Mutating an antibody Fv against a Xenopus galectin

The surface that this antibody Fv covered on its target, a Xenopus galectin, ran across several strands and the loops around them. It offered serines, charged side chains of both signs, and the rings of a tyrosine and a tryptophan. All structures and effects described here were predicted by computation, and none was measured in an experiment.

Target sequence: MSSAKNENVIFDLDSGFIPHSLVTVTGQVKPKASSFAVNFIRDDDIFFHFNPRYYEDVIVLNTRENTIWNTEERIKGNPIKQGSKFKLEFQCEENFFKVFLNGTFLVEFKARMHPISAITAIKVVSDTIVDDISVTAM

Starting design: VH: EVQLVESGAEVKKPGSSVKVSCKASGYDFTRGQLHWVRQAPGQGLEWMGGIIIDIGDTYYAQKFQGRVTITADESTSTAYMELSSLRSEDTAVYYCARSGYKNGTYIDVWGQGTTVTVSS VL: QSALTQPASVSGSLGQSVTISCTGTSSDVKNLDYVSWYQQHPGKAPNLMIYETTRASGVSNRFSGSKSGNTASLTISGLQAEDEADYYCSSLGGNSARVFGGGTKLTVL

Computed backbone of the complex, before any changes:
Amino acid sequence: MSSAKNENVIFDLDSGFIPHSLVTVTGQVKPKASSFAVNFIRDDDIFFHFNPRYYEDVIVLNTRENTIWNTEERIKGNPIKQGSKFKLEFQCEENFFKVFLNGTFLVEFKARMHPISAITAIKVVSDTIVDDISVTAM
Amino acid sequence: EVQLVESGAEVKKPGSSVKVSCKASGYDFTRGQLHWVRQAPGQGLEWMGGIIIDIGDTYYAQKFQGRVTITADESTSTAYMELSSLRSEDTAVYYCARSGYKNGTYIDVWGQGTTVTVSS
Amino acid sequence: QSALTQPASVSGSLGQSVTISCTGTSSDVKNLDYVSWYQQHPGKAPNLMIYETTRASGVSNRFSGSKSGNTASLTISGLQAEDEADYYCSSLGGNSARVFGGGTKLTVL
């Protein structure tokens, strides 16, 4: 349950992903972070790519299916501060994902790949120290 | 001083592959993105693809999807571009270039370029 | 056939001003997000001149960039012989791609 110190942490979903779940990721962004990502995956497919980029000051949202990225959605401004502790909550529904930062709504992403129950893991990539990843029913 | 240095010029036969390296120095290689841009003789600049170094995500121009592979090795601060199934129209100068290191999403440093010639 | 359209060539006399246009023609580039301009002398790598409206380090104040609607412009005032080069605009495209214009050859008369 507790995360490793390295940047890539995978949280496997034992019995599959149930719609109406809340995924909570807590950790700390490294002081000189370039970017990080939270990916909701099955194998190489990414059902939801959540990618804060410090070098561009944006959050990039996308999907990847059969190694092909789909249309990017960009939110200008990245409120997740370098060097800071964070709590990210992902409300996962069949038709959308809602993201909350430290309890405050951040963005909604319309789901593109269905069923979301096919998601098998949550992967946090790069420039964070992950403290915990948990999944709870809503 | 920030530098990007590509591997030496190559002559290739049609149907073969080429892998060009790009060694970065003078900055934190893991910050930002590295791009590959080519320029055929007498032609303009053509973006081929890029990689976000720290997370490993790659993006390719539609024209090259399936023929180009971009990788990076953080331990050696080196990026690679491999282009397969070469044709004579792939004869060009190939540049590596970085973006996103300090401000914005613009390319700010270019390598010197390396020539790949494809001929029978 | 780049989605960023530039004139193939422009010319101007020493001391005059020229403007090079760059027009976004597809949905991916029509808004001209993160426009930048590059100068390339024969046999050399491109150099960054302008990003958005900011001059890159070491670039003369004779170079300026602007944007209106789906068209960005590079203006070079007080033309000098060394300004004779190819000029490319670039914009963010879809899926974190970069798009270059077809390039403009500047001839100084």
């Amino acid at each position: 349950m507790s995360s490793a110190k390295n940047e890539n942490v995978i949280f496997d979903l034992d019995s599959g992903f149930i719609p109406h779940s809340l995924v909570t990721v807590t950790g700390q962004v490294k002081p000189k972070a370039s970017s990080f990502a939270v990916n909701f995956i099955r194998d190489d497919d990414i059902f939801f790519h959540f990618n804060p980029r410090y070098y561009e000051d944006v959050i990039v949202l996308n999907t990847r299916e059969n190694t092909i990225w789909n249309t990017e959605e960009r939110i200008k401004g990245n409120p997740i501060k370098q060097g800071s502790k964070f709590k990210l909550e992902f409300q996962c529904e069949e038709n959308f994902f809602k993201v909350f930062l430290n309890g405050t709504f951040l963005v909604e992403f319309k789901a593109r790949m269905h069923p979301i129950s096919a998601i098998t893991a949550i992967k946090v990539v790069s420039d964070t120290i992950v403290d915990d990843i948990s999944v709870t029913a809503m | 001083e920030v530098q990007l240095v590509e591997s030496g010029a190559e002559v290739k036969k049609p149907g073969s592959s080429v892998k060009v390296s790009c060694k970065a120095s003078g900055y934190d290689f893991t910050r930002g993105q590295l791009h590959w841009v080519r320029q055929a003789p007498g032609q303009g600049l053509e973006w081929m693809g890029g990689i976000i170094i720290d997370i490993g995500d790659t993006y390719y121009a539609q024209k090259f999807q399936g023929r180009v592979t971009i990788t990076a090795d953080e331990s050696t601060s080196t990026a690679y571009m491999e282009l397969s199934s070469l044709r004579s129209e792939d004869t060009a100068v190939y540049y590596c270039a970085r973006s996103g290191y300090k401000n914005g999403t613009y390319i700010d440093v270019w390598g010197q370029g390396t020539t790949v010639t494809v001929s029978s | 056939q780049s989605a960023l359209t530039q004139p193939a060539s422009v010319s101007g006399s020493l001391g005059q001003s020229v403007t090079i246009s760059c027009t976004g023609t597809s949905s991916d580039v029509k808004n001209l997000d993160y426009v930048s301009w590059y100068q390339q002398h024969p046999g050399k790598a491109p150099n960054l001149m302008i990003y958005e409206t900011t001059r890159a380090s070491g670039v003369s104040n004779r170079f300026s960039g602007s944007k209106s609607g789906n068209t960005a412009s590079l203006t070079i005032s007080g033309l000098q012989a060394e300004d004779e080069a190819d000029y490319y605009c670039s914009s963010l495209g879809g899926n974190s791609a970069r798009v270059f214009g077809g390039g403009t050859k500047l001839t100084v008369l």

Residues are numbered sequentially along each chain, and the antibody's are marked heavy or light. Each variant was made from the best design so far, the baseline, and compared with it.

The first variant, heavy Ile52→Leu in CDR-H2, had weaker predicted binding. Isoleucine had only grazed target Ser35, Asn51, Arg53 and Tyr55. Leucine settled against Arg53, and new contacts formed at target Ser34, but heavy Gln33 lost its hydrogen bond and packing with target Tyr55. Moving the branch point of the side chain may have cost the neighbours more than it gained.

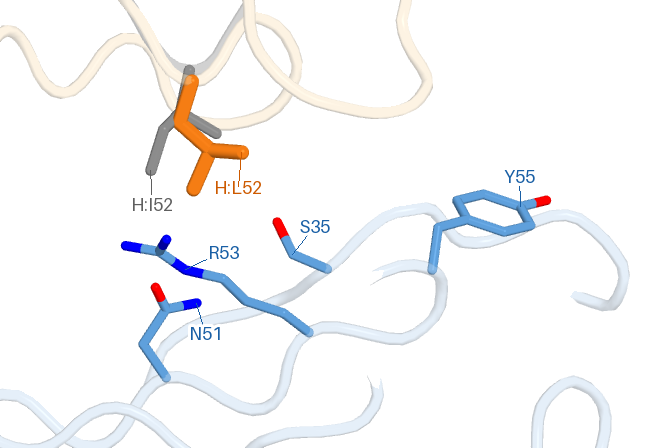
Heavy Ile52→Leu, with the old side chain gray, the new one orange, and target Ser35, Asn51, Arg53 and Tyr55 blue. Throughout, dashed lines are the polar contacts of just the one model drawn; the text goes by what most predictions agree on, which may be fewer bonds.

Heavy Gly100→Met, in CDR-H3, lowered predicted affinity sharply. The glycine had lain just within reach of target Tyr55. The variant could not be placed reliably on the target, so the cause was uncertain, though there may have been no room for a long side chain.

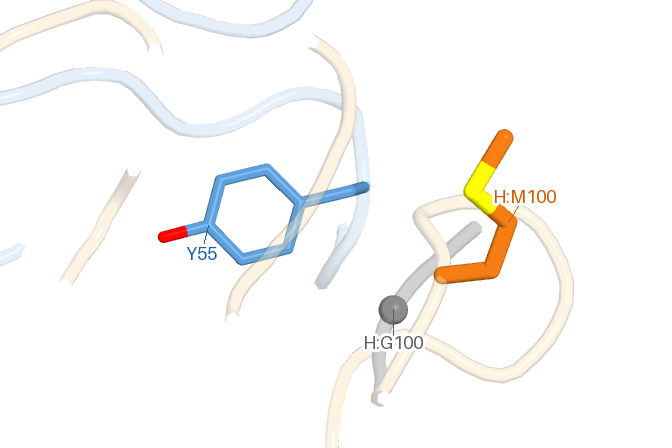
Heavy Gly100→Met beside target Tyr55.

For light Ser96→Leu, in CDR-L3, the predicted effect was strongly negative. Serine had hydrogen-bonded to target Arg53, Glu72 and Arg74, with a further bond from its backbone to Glu72. No dependable structure emerged for the variant, but a leucine side chain cannot form hydrogen bonds and probably suited this charged cluster poorly.

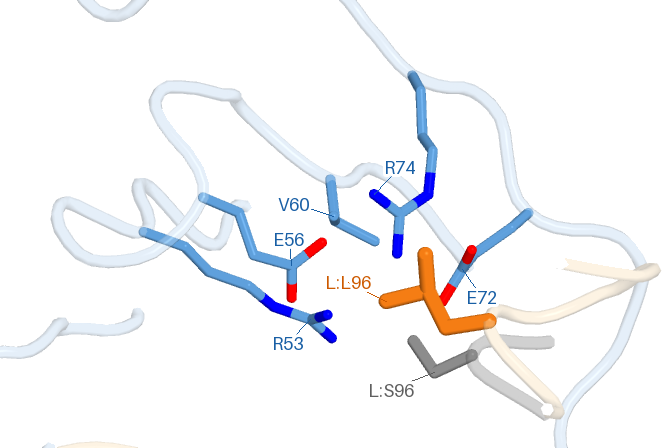
Light Ser96→Leu, overlaid on the baseline structure, with target Arg53, Glu72 and Arg74.

Light Tyr34→Arg, in CDR-L1, made predicted binding much weaker. Tyrosine had brushed target Glu56 and Lys76, and the variant's position on the target was uncertain. Such light contacts explained little, although a positive charge near Lys76 or the loss of the ring could have been responsible.

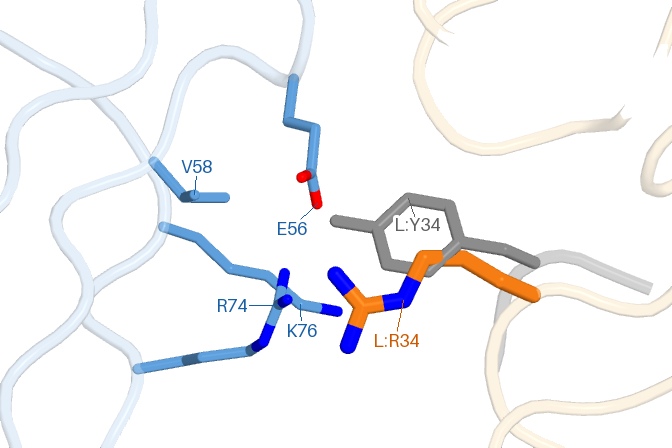
Light Tyr34→Arg, overlaid on the baseline structure, with target Glu56, Val58, Arg74 and Lys76.

Heavy Asp54→Asn, in CDR-H2, made predicted binding much stronger. Aspartate had hydrogen-bonded to target Ser35 and Ser126, but its negative charge lay close to that of target Asp127. Asparagine kept those bonds, added one to Asp127, and bonded to Ser126 through its own backbone. A neutral amide of nearly the same shape can donate hydrogen bonds, so the mutation probably turned a repulsion into an attraction. Elsewhere, heavy Ile55 gained packing against target Ser35 and Phe36, and light Tyr34 bonded to the backbone of target Glu56. This variant became the baseline.

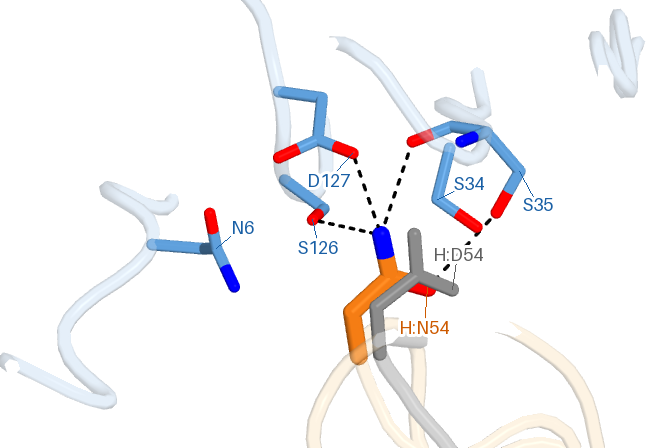
Heavy Asp54→Asn among target Ser34, Ser35, Ser126 and Asp127.

With light Tyr34→Lys, predicted affinity was far lower. Tyrosine's bond to the backbone of target Glu56 disappeared, and lysine found no lasting partner. As with arginine, a flexible positive side chain seemed a poor substitute for the ring, even with a glutamate nearby.

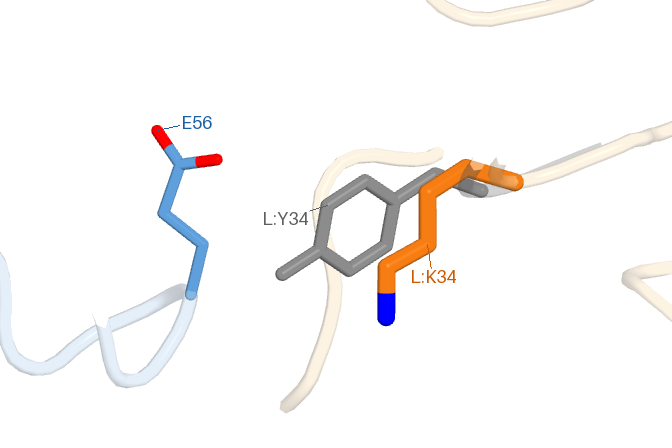
Light Tyr34→Lys near target Glu56.

Heavy Gly32→Arg, in CDR-H1, had a large negative predicted effect. The glycine backbone had hydrogen-bonded to target Ser34, whereas arginine made no persistent contact. Other residues gained packing against target Lys32 and Tyr55, while light Tyr34 lost its bond. The loop may have needed glycine's small size or flexibility to present its backbone to Ser34.

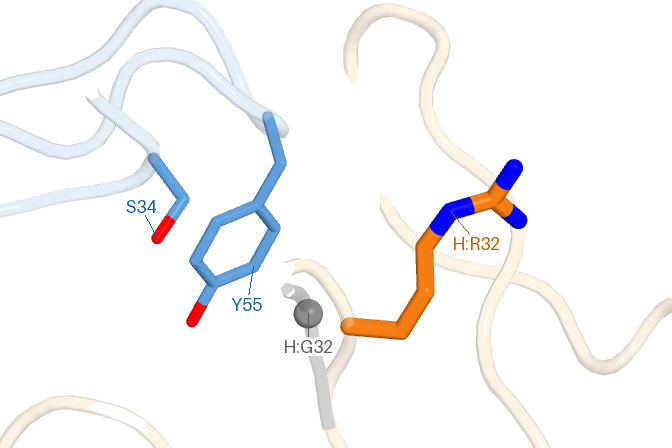
Heavy Gly32→Arg with target Ser34 and Tyr55.

Predicted binding was much weaker with heavy Tyr59→Asn, in CDR-H2. Tyrosine had rested against target Trp69 and hydrogen-bonded to target Arg53. Asparagine scarcely reached Trp69 and made no bond to Arg53, and bonds to the target backbone at Tyr55 and Asn70 were lost elsewhere. The site apparently called for both the ring and the reach of tyrosine.

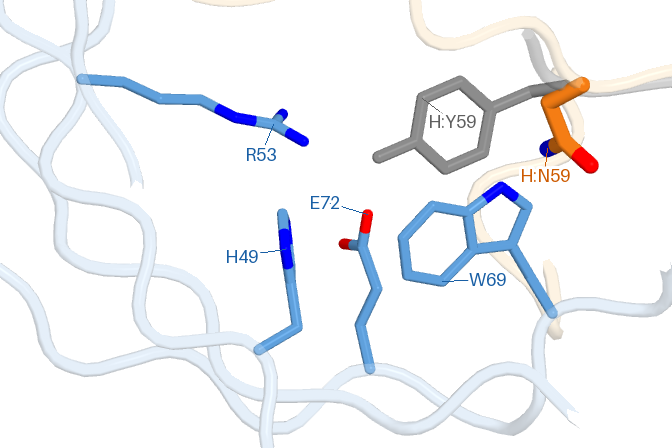
Heavy Tyr59→Asn with target His49, Arg53, Trp69 and Glu72.

Heavy Ile55→Met, in the same loop, left predicted affinity essentially unchanged. Methionine retained isoleucine's packing against target Ser35, Phe36 and Val125 and extended it to Asn51. Hydrogen bonds were lost elsewhere, including one from heavy Asn54 to target Ser126, which perhaps offset the gain. The baseline kept isoleucine.

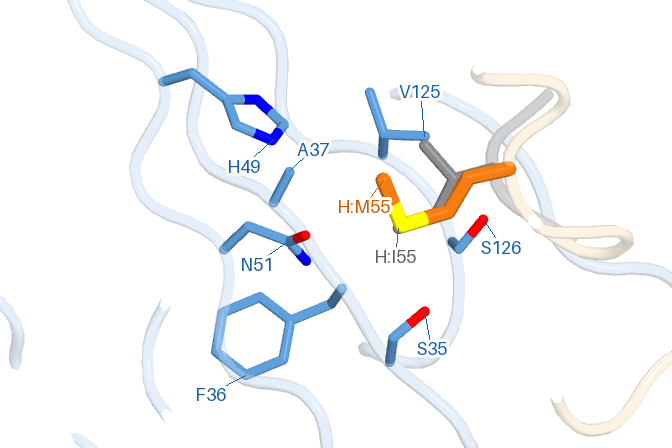
Heavy Ile55→Met among target Ser35, Phe36, Asn51 and Val125.

The predicted effect of heavy Gln33→Lys, in CDR-H1, was strongly negative. Glutamine had hydrogen-bonded to target Tyr55 and Glu56 and lain against the tyrosine. Lysine formed a salt bridge with Glu56, but gave up Tyr55 and brought its charge close to target Arg53 and Arg74. Those costs probably outweighed the new ion pair.

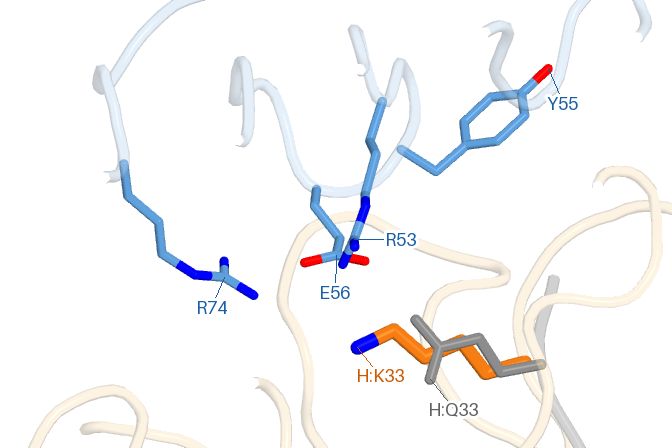
Heavy Gln33→Lys with target Arg53, Tyr55, Glu56 and Arg74.

Light Ser96→Asn gave far lower predicted affinity. Asparagine still bonded to target Arg53 and Arg74, and its backbone still held target Glu72, but the side-chain bond to Glu72 was gone. Neighbouring light Asn95 also lost its bond to that residue's backbone, among other losses. The larger amide seemed unable to match the geometry of the hydroxyl.

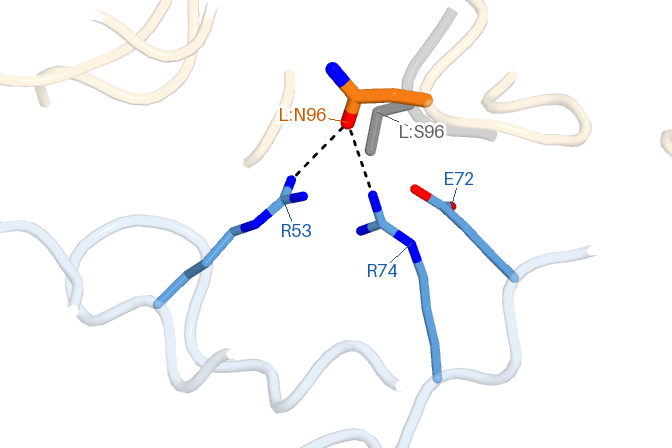
Light Ser96→Asn facing target Arg53, Glu72 and Arg74.

Heavy Ile55→Thr greatly weakened predicted binding. Isoleucine had nestled against target Ser35, Phe36 and Val125, while the variant had no reliable placement from which to read contacts. Since methionine had been tolerated, threonine was plausibly too small or too polar for this largely hydrophobic patch.

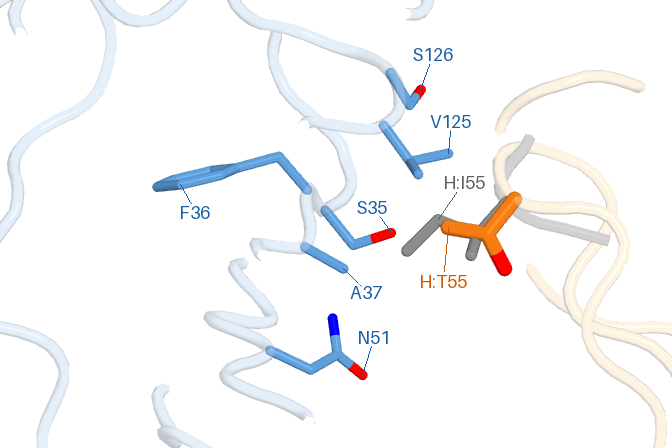
Heavy Ile55→Thr, overlaid on the baseline structure, with target Ser35, Phe36 and Val125.

Predicted affinity was much lower with heavy Asp57→Ala, in CDR-H2. Aspartate had lain against target Trp69, and the variant's binding arrangement was unresolved. Shortening the side chain may have removed that packing or unsettled the loop, but the contacts did not clearly account for so large an effect.

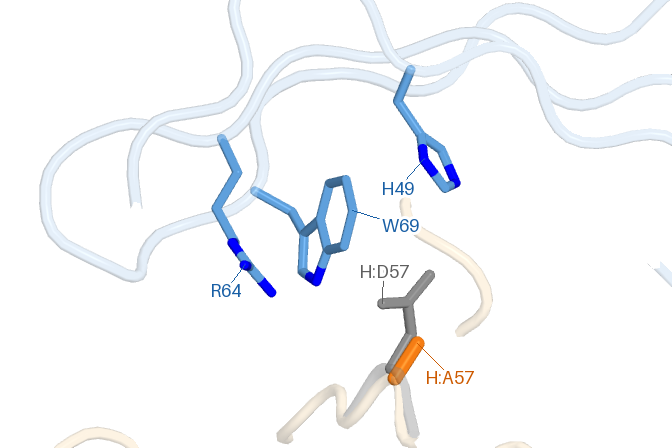
Heavy Asp57→Ala, overlaid on the baseline structure, with target His49, Arg64 and Trp69.

Heavy Arg31→Gly, in CDR-H1, gave higher predicted affinity. Arginine had bonded to the backbone of target Lys32 and pressed against target Ser34. Glycine only skimmed Ser34, and the bond from light Tyr34 to target Glu56 also vanished. These losses did not explain the improvement, which might have reflected a more flexible loop or the removal of a charge. The mutation joined heavy Asn54 in the baseline.

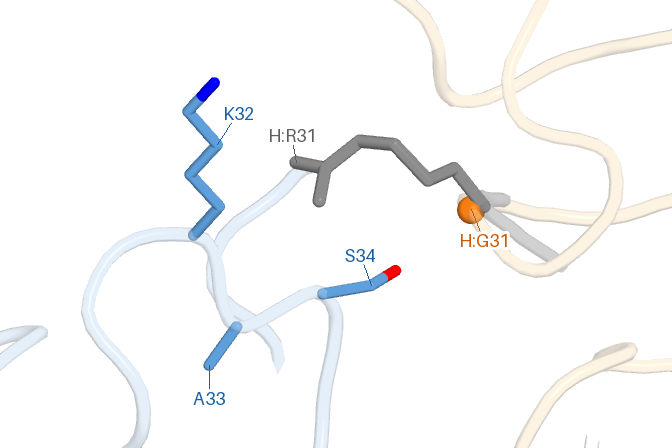
Heavy Arg31→Gly beside target Lys32, Ala33 and Ser34.

With light Ser96→Gln, predicted binding was far weaker. Glutamine bonded to target Arg53, Glu72 and Arg74 as serine had, but the backbone bond to Glu72 was lost. Although new contacts appeared at target Ser34 and Tyr55, heavy Gln33 let go of Tyr55, and heavy Asn54 no longer packed against target Ser126. Together with leucine and asparagine, this suggested that small size mattered here as well as polarity.

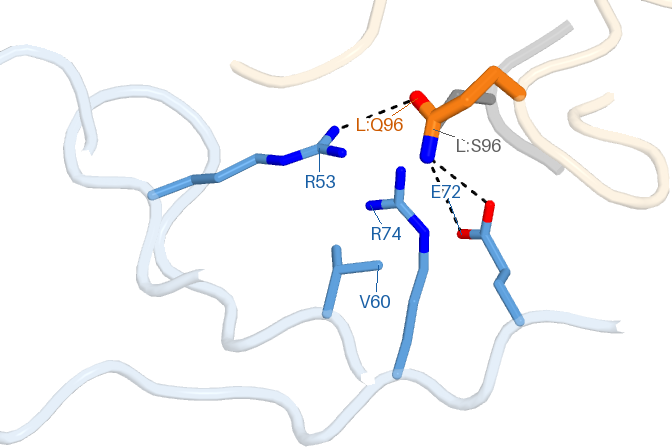
Light Ser96→Gln with target Arg53, Val60, Glu72 and Arg74.

The best design overall carried heavy Asp54→Asn and heavy Arg31→Gly. Its predicted binding was much stronger than that of the starting design, and its interface was modelled with confidence.

Final design: VH: EVQLVESGAEVKKPGSSVKVSCKASGYDFTGGQLHWVRQAPGQGLEWMGGIIINIGDTYYAQKFQGRVTITADESTSTAYMELSSLRSEDTAVYYCARSGYKNGTYIDVWGQGTTVTVSS VL: QSALTQPASVSGSLGQSVTISCTGTSSDVKNLDYVSWYQQHPGKAPNLMIYETTRASGVSNRFSGSKSGNTASLTISGLQAEDEADYYCSSLGGNSARVFGGGTKLTVL

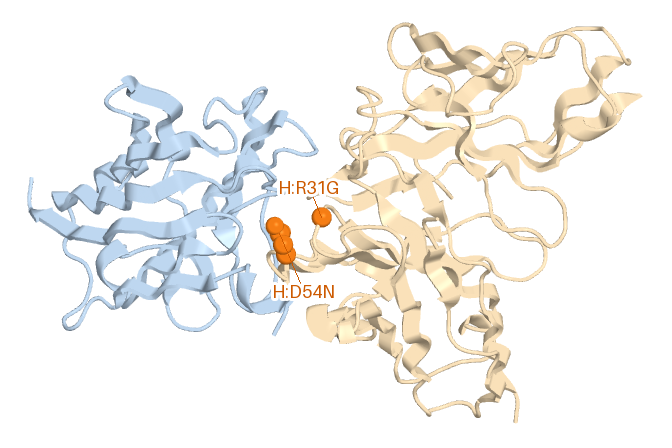
The final complex, with the target pale blue, the antibody pale orange, and side chains that differ from the start shown as orange spheres.

Against this target, the predictions favored an interface centred on CDR-H2 and CDR-L3. In the heavy loop, they preferred a neutral hydrogen-bond donor at position 54 beside target Asp127, and a sizeable hydrophobic side chain, isoleucine or methionine, at 55 against target Phe36 and Val125. Heavy Asp57 and Tyr59 were best kept against target Trp69, which the backbone of heavy Thr58 also engaged. At light position 96, serine's small hydroxyl best suited target Arg53, Glu72 and Arg74.

Around this core, the predictions favored neutral glutamine at heavy 33 for target Tyr55 and Glu56, tyrosine at light 34, and glycine over the long side chains tried at heavy 31, 32 and 100. They argued against a negative charge beside target Asp127, positive charges at heavy 33 or light 34, smaller side chains at heavy 55, 57 or 59, and extra bulk at light 96.